Designing a nanobody against ribonuclease VapC

The target was ribonuclease VapC from Microbacteriaceae: MIIVDTNVWSESLRPQPDQAVLAWLREQHREAHLAVTTVHELQFGVLNMPEGARKESLERAVSRMLVQLAPRVISYDYAAAIAHAELRHHARETGRAISSEDGQILAIAALNGASIATRNVRDFDGFGVPIVNPWEAS

The starting nanobody, numbered sequentially along its chain: QVQLQESGGGLVQPGGSLRLSCIASGRLLSDAAIGWFRQVPGKERTFVSGINLKVGIIYYVNSVKGRFTISRDRAKNTVYLQMNSLKPEDTAVYYCAALEGYLGPDYWGQGTQVTVSS

Folding the sequences together gives this model.
Amino acid sequence: MIIVDTNVWSESLRPQPDQAVLAWLREQHREAHLAVTTVHELQFGVLNMPEGARKESLERAVSRMLVQLAPRVISYDYAAAIAHAELRHHARETGRAISSEDGQILAIAALNGASIATRNVRDFDGFGVPIVNPWEAS
Amino acid sequence: QVQLQESGGGLVQPGGSLRLSCIASGRLLSDAAIGWFRQVPGKERTFVSGINLKVGIIYYVNSVKGRFTISRDRAKNTVYLQMNSLKPEDTAVYYCAALEGYLGPDYWGQGTQVTVSS
């Protein structure tokens, strides 16, 4: 199981996406999952766009993606909240900053024995979860 | 292996209604979605609405929210698109598609023409 971060999914929606990232996503089609946090980030990202053709095009693409990926979404539940609190406590004791969104993704990944795919390796590194950067996975 | 067949297109006046059907045959993945797409001449197919067959989550694009309703009949392996309050801008060929991969539709139906004309 691989928890694919928002920036990786967002790359597939760009006008000229990185072809290594697209190839990586195709190869991982059985293992690729997403945290509910990514659903929130994708939807909010569309809502925040200026009105116009680009927003409408992205809305269609995100809606299609989310209906397709719906069974691959992993919820932030009671167990994730407990794990997240422990990760957040550990981050404070070790002088690390972690955003609420990244902490949710880390907690979900840790509970599921998953790795994380992201461009932002430094945001997740050092919490005992394997990290893959699809831009550099060759 | 997967075959999709649309029906229910036709000519209607503005404000009219049509119900499109998509019958799926063959072996879909258990977590597949069925999406409706539409295409006007000279443009690419665009997503309209979809339903995930495993979890039942439904999405509509903003331009059809409140006018179109997607539903399914599990016993008939059929997905419906009820189209109400039709406008001339809804004129297109409507396709159903199976969504099994991550990057786009994997199987397409033949298409059914919807024409909204006064």

All structures and outcomes here were computed, so better and worse refer to predictions, not measured affinities.

1. The first mutation was G50K, in CDR2, where the binder's Gly50 just grazed the target's Val67. The variant scored far below the starting design, which remained the reference. No reliable binding pose emerged, perhaps because a long, charged side chain had no room beside this hydrophobic residue.

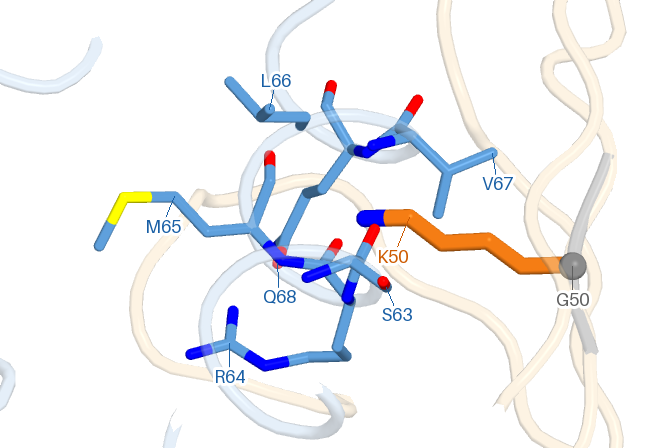
G50K laid onto the reference pose near target residues Ser63 to Gln68, with the old side chain gray, the new one orange and the target's residues blue. The close-ups each come from a single predicted structure, whose polar contacts are dashed; only those that persist from model to model count as bonds in the text.

2. L99Y replaced a CDR3 leucine that rested against the target's Arg64 and Gln68. Predicted affinity fell sharply. Tyrosine reached the same residues, so the contacts alone did not explain the drop, though its rigid ring may have fitted less comfortably.

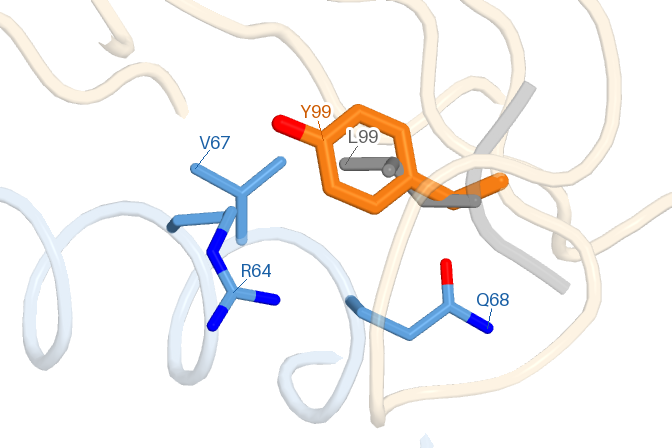
L99Y beside the target's Arg64, Val67 and Gln68.

3. G50Y/Y59F/L99K/L103G changed Gly50 and Leu99 along with Tyr59, which lay against the target's Ser63, Leu66 and Val67, and Leu103, which touched its Arg26. The combination ranked far worse and could not be placed with confidence. Crowding at position 50 or a lysine near the target's Arg64 could have contributed, but neither was isolated.

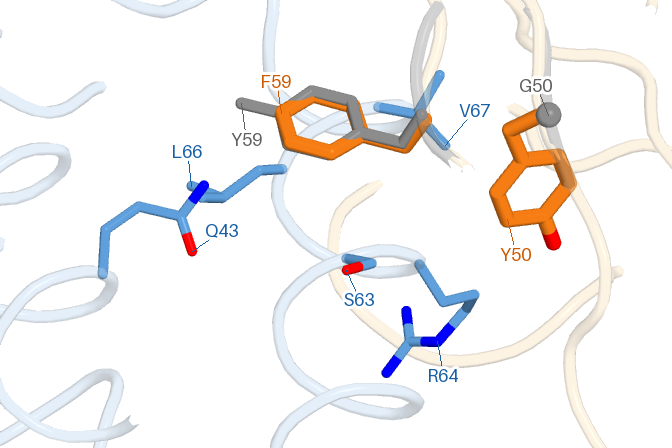
Y59F and G50Y laid onto the reference pose, near the target's Ser63, Arg64, Leu66 and Val67.

4. L99H put histidine in place of the leucine beside the target's Arg64 and Gln68. This was predicted to be highly damaging. Both contacts survived, and the binder's Val61 even picked up the target's Glu59. A flat, polar ring was apparently a poor substitute for a branched hydrocarbon.

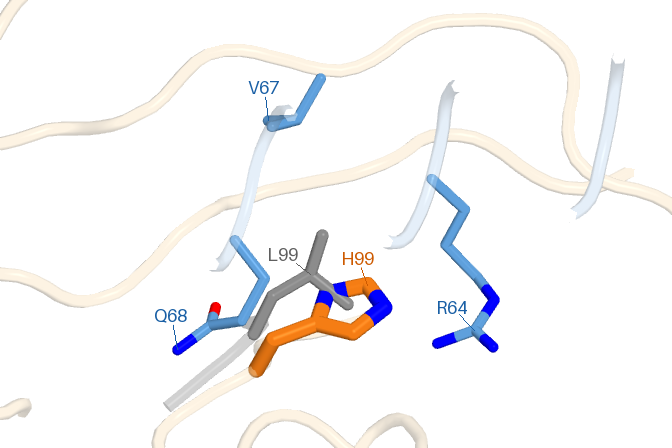
L99H with the target's Arg64, Val67 and Gln68.

5. L99N swapped that same leucine, against the target's Arg64 and Gln68, for a similarly sized amide. It was far inferior by the score. Asn99 touched Gln68 and hydrogen-bonded to it through the backbone, but lost Arg64, while the binder's Phe47 lost the target's Val67. New hydrogen bonds seemingly could not make up for poorer nonpolar packing.

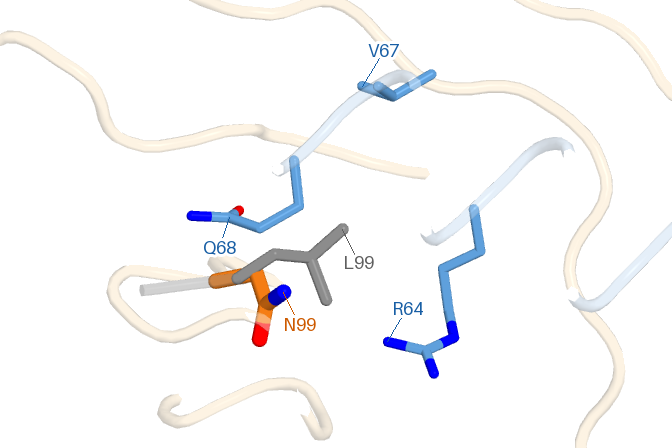
L99N near the target's Arg64, Val67 and Gln68.

6. N52V/V55W/G101S/Y102L altered CDR2 and CDR3 together. Asn52 had hydrogen-bonded to the target's Val67 backbone and, like Val55, touched Ala70 and Pro71. Gly101 had a backbone hydrogen bond to Gln68, and Tyr102 contacted Trp9, His29, Ala32, Leu69 and Arg72. The variant scored far below the reference, with no trustworthy pose. Disturbing both loops may have removed too much support, though no single mutation could be blamed.

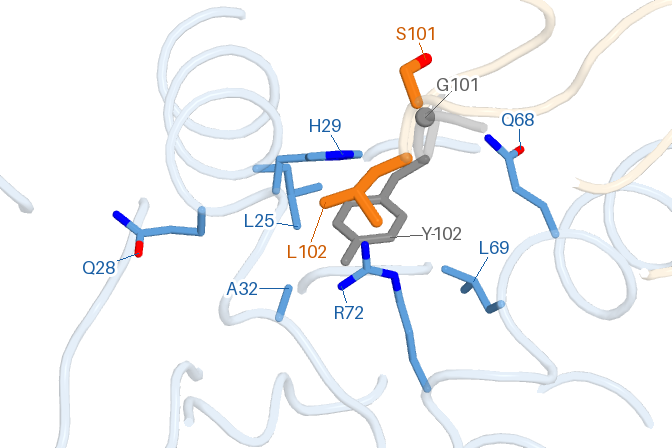
Y102L and G101S among the target's His29, Ala32, Gln68, Leu69 and Arg72.

7. In D31K/G50Y/L99I/G104F, changes at Gly50 and Leu99 joined those at Asp31, which formed a salt bridge with the target's Arg72, and Gly104, which brushed its Arg64 and Gln68. Predicted affinity fell steeply, and the pose became uncertain. Charge reversal beside an arginine and bulky rings in place of glycines were both plausible causes.

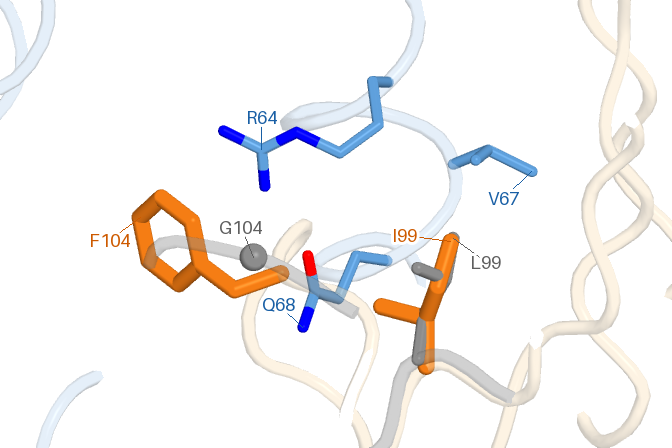
G104F and L99I laid onto the reference pose, by the target's Arg64, Val67 and Gln68.

8. A33T enlarged a CDR1 alanine that sat against the target's Val67. It ranked much worse. Thr33 kept that contact and hydrogen-bonded to the Val67 backbone, but the binder's Asn52 lost its own bond there and its packing on Val67 and Ala70. The threonine may have nudged its neighbor aside, a cost that new hydrogen bonds from the binder's Tyr102 did not offset.

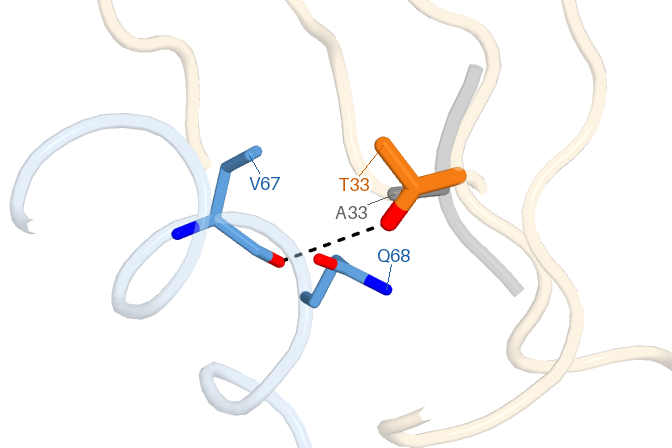
A33T next to the target's Val67 and Gln68.

9. L53W changed a CDR2 leucine with no consistent target contact. The result was far inferior by the score. Tryptophan made no lasting contact either, while the binder's Asn52 and Leu99 lost packing on the target's Val67 and Arg64, respectively. The harm was probably indirect, through loop shape.

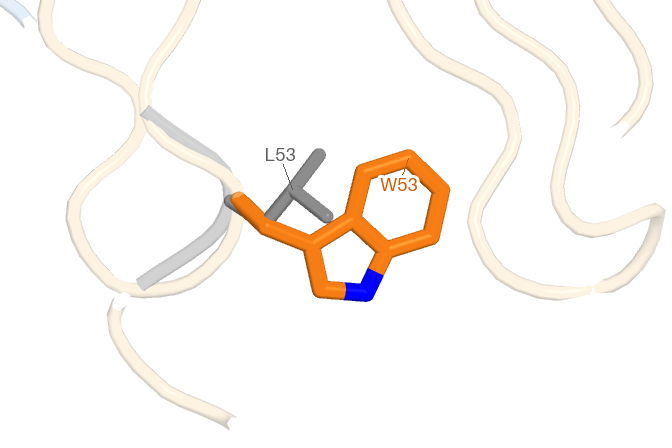
L53W, with no target residue close enough to be drawn.

10. L99F offered a purely hydrophobic ring where leucine had met the target's Arg64 and Gln68. Predicted affinity dropped heavily. Phenylalanine retained both partners, but the binder's Ala33 and Asn52 lost packing on the target's Val67. With the other substitutions here, this suggested that leucine's shape mattered as well as its hydrophobicity.

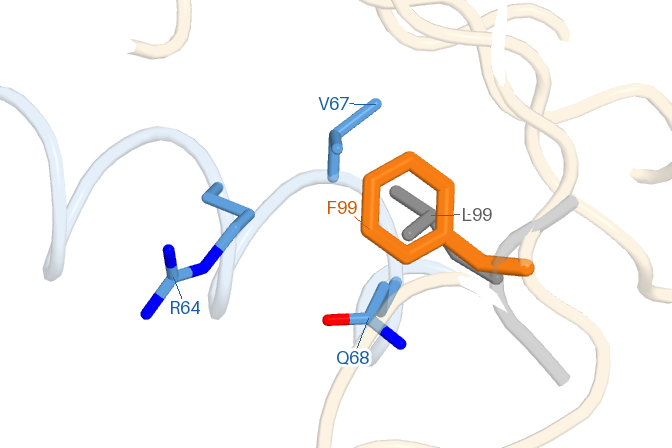
L99F alongside the target's Arg64, Val67 and Gln68.

11. N52D put a negative charge on the residue that bonded to the target's Val67 backbone and touched Val67, Ala70 and Pro71. It scored above the reference and replaced it. Asp52 kept only Ala70 and Pro71, and the binder's Val55 and Leu99 lost some packing. However, the binder's Tyr102 gained a hydrogen bond to the target's Ser12, and Asp106 a salt bridge to its Arg64. The benefit may have come from this resettling of CDR3.

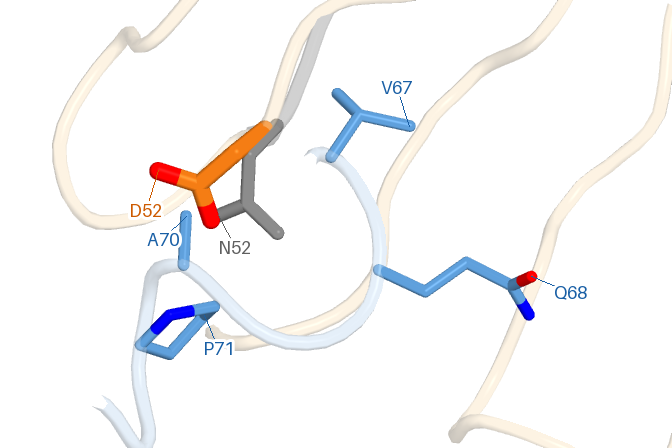
N52D near the target's Val67, Gln68, Ala70 and Pro71.

12. Y59S removed the CDR2 ring that covered the target's Ser63, Leu66 and Val67. It was predicted to be tolerated, ranking about level, and the reference stayed unchanged. Ser59 still touched Val67 and hydrogen-bonded to the Ser63 backbone, which perhaps compensated for the smaller surface.

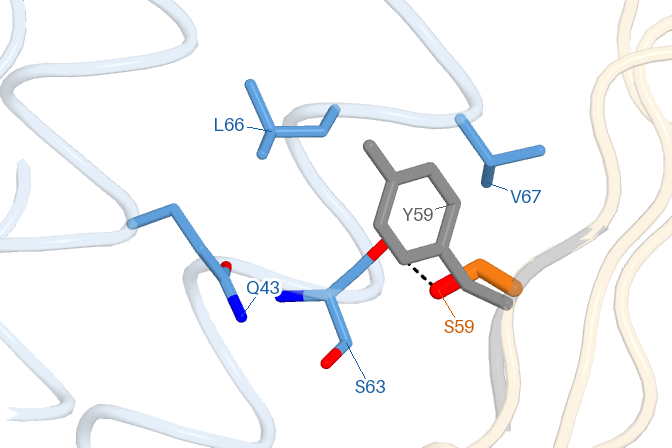
Y59S beside the target's Ser63, Leu66 and Val67.

13. I57T/Y59F/L99N/Y102E changed Tyr59 together with Ile57, which touched the target's Ala70, Leu99, on its Gln68, and Tyr102, now against Trp9, Ser12, Met65 and Leu69. The variant ranked far worse and found no convincing pose. L99N had already been costly alone, and glutamate likely suited the largely hydrophobic site of Tyr102 poorly, but their shares were unknown.

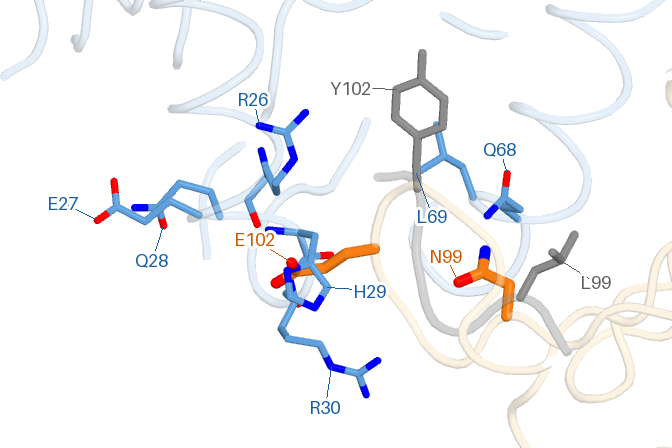
Y102E and L99N laid onto the reference pose, near the target's Arg26, His29, Gln68 and Leu69.

14. G104Q added a side chain to a CDR3 glycine that now only skimmed the target's His29. Predicted affinity rose, and this became the reference. Gln104 leaned on His29 and hydrogen-bonded to the target's Arg26 backbone. Its length and polar tip probably let it use a surface that glycine had left empty.

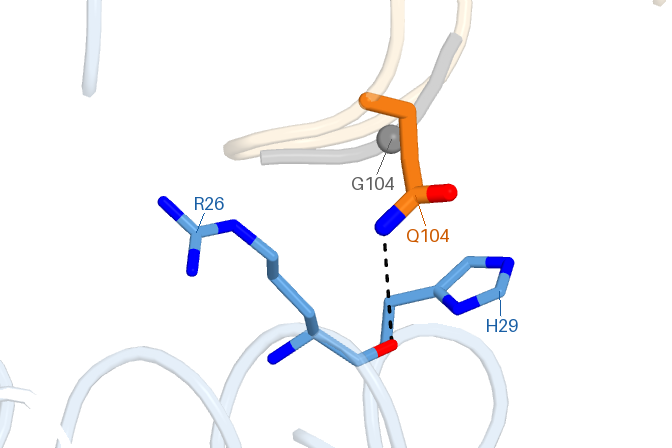
G104Q with the target's Arg26 and His29.

15. L28I/D52N/V55T/Y59V changed Leu28, which had no stable target contact, and restored asparagine at 52. Asp52 had touched the target's Ala70 and Pro71, Val55 its Pro71, and Tyr59 its Ser63, Leu66 and Val67. The set was superior by the score and was carried forward. Asn52 regained its bond to the Val67 backbone, Thr55 reached Ala70 as well as Pro71, and Val59 held Ser63 and Val67. Ile28 still made no steady contact, while the binder's Leu99 recovered Arg64. A snugger CDR2 fit was plausible, but no mutation could take sole credit.

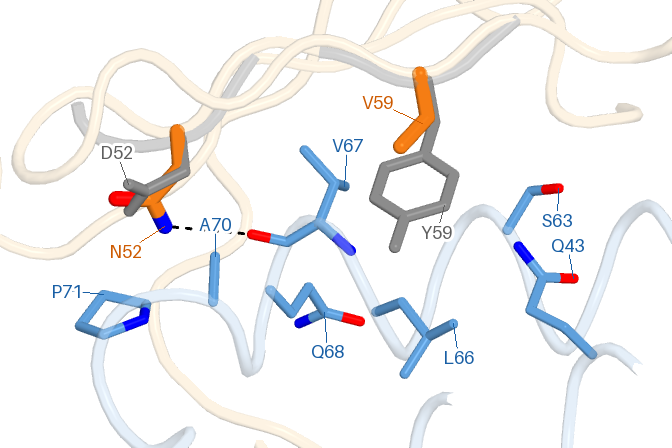
D52N and Y59V along the target's Ser63, Leu66, Val67, Ala70 and Pro71.

16. L29G/N52S/G101V/Y102R replaced the binder's Leu29, which had no regular target contact, Asn52, bonded to the target's Val67, Gly101, bonded to its Gln68, and Tyr102, against Trp9, Ser12, Met65 and Leu69. It scored below the reference. Ser52 made only glancing contacts, Val101 met Arg72, and Arg102 moved onto the target's His29, while the binder's Gln104 lost its contacts. These losses probably added up, though their effects could not be separated.

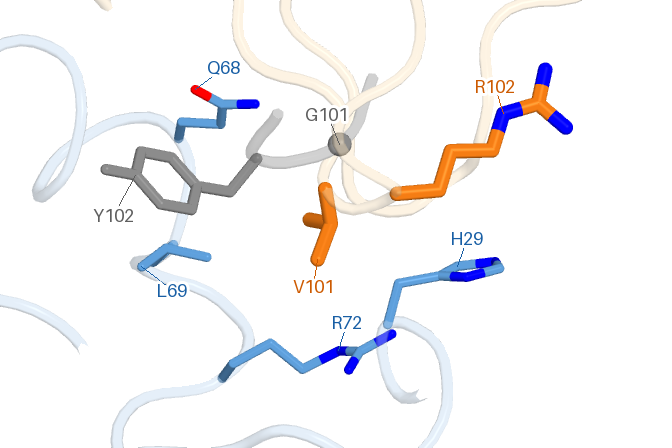
Y102R and G101V, with the old binder laid onto the new pose, near the target's His29, Gln68, Leu69 and Arg72.

17. Y102R alone replaced the tyrosine that nestled against the target's Trp9, Ser12, Met65 and Leu69 and hydrogen-bonded to Ser12. It ranked worse and was not kept. Arg102 gave up that site, making just a backbone hydrogen bond to Gln68. The binder's Leu103 gained one to Arg64, but Leu99 lost Arg64 and Gln104 lost Arg26 and His29. The aromatic ring seemed to steady the surrounding loop.

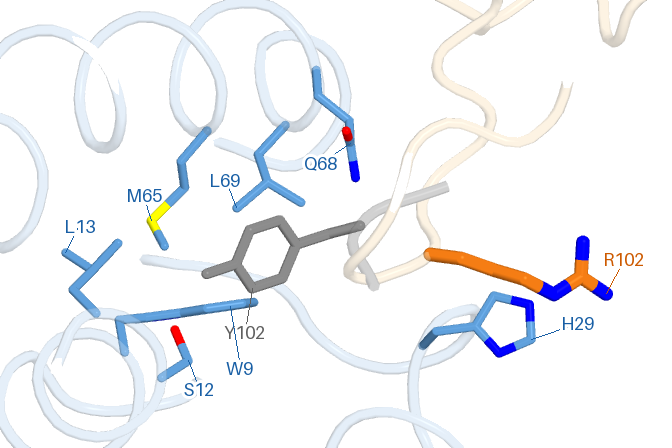
Y102R among the target's Trp9, Ser12, Met65, Gln68 and Leu69.

The best design came from step 15. It differed from the start by L28I/V55T/Y59V/G104Q and ranked far better, with a confidently predicted interface: QVQLQESGGGLVQPGGSLRLSCIASGRILSDAAIGWFRQVPGKERTFVSGINLKTGIIVYVNSVKGRFTISRDRAKNTVYLQMNSLKPEDTAVYYCAALEGYLQPDYWGQGTQVTVSS

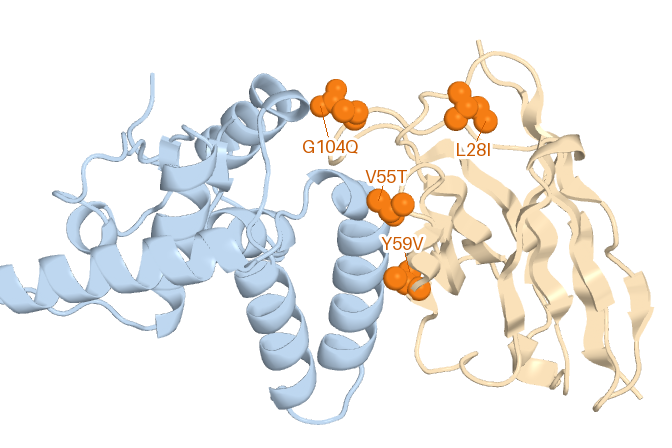
The final complex, with the target pale blue, the binder pale orange and side chains that differ from the start as orange spheres.

For this target, the predictions favored a close fit along the helical stretch from Glu59 to Arg72. On the binder, that meant small Ala33 and Gly50 near the target's Val67, framework Phe37 and Phe47 against Arg64, and leucine at 99 beside Arg64 and Gln68. Position 52 accepted aspartate, or asparagine bonded to the Val67 backbone, and position 59 did not need a ring. Acidic Asp31 and Asp106 paired with the target's Arg72 and Arg64, although neither was tested alone.

In CDR3, the predictions also favored tyrosine at 102, packed against the target's Trp9, Met65 and Leu69 and hydrogen-bonded to Ser12, and glutamine at 104, reaching its Arg26 and His29. They argued against added bulk at binder positions 33, 50 and 53, rings or polar side chains at 99, and arginine at 102. An extra hydrogen bond tended to be a poor trade when it came at the cost of neighboring packing.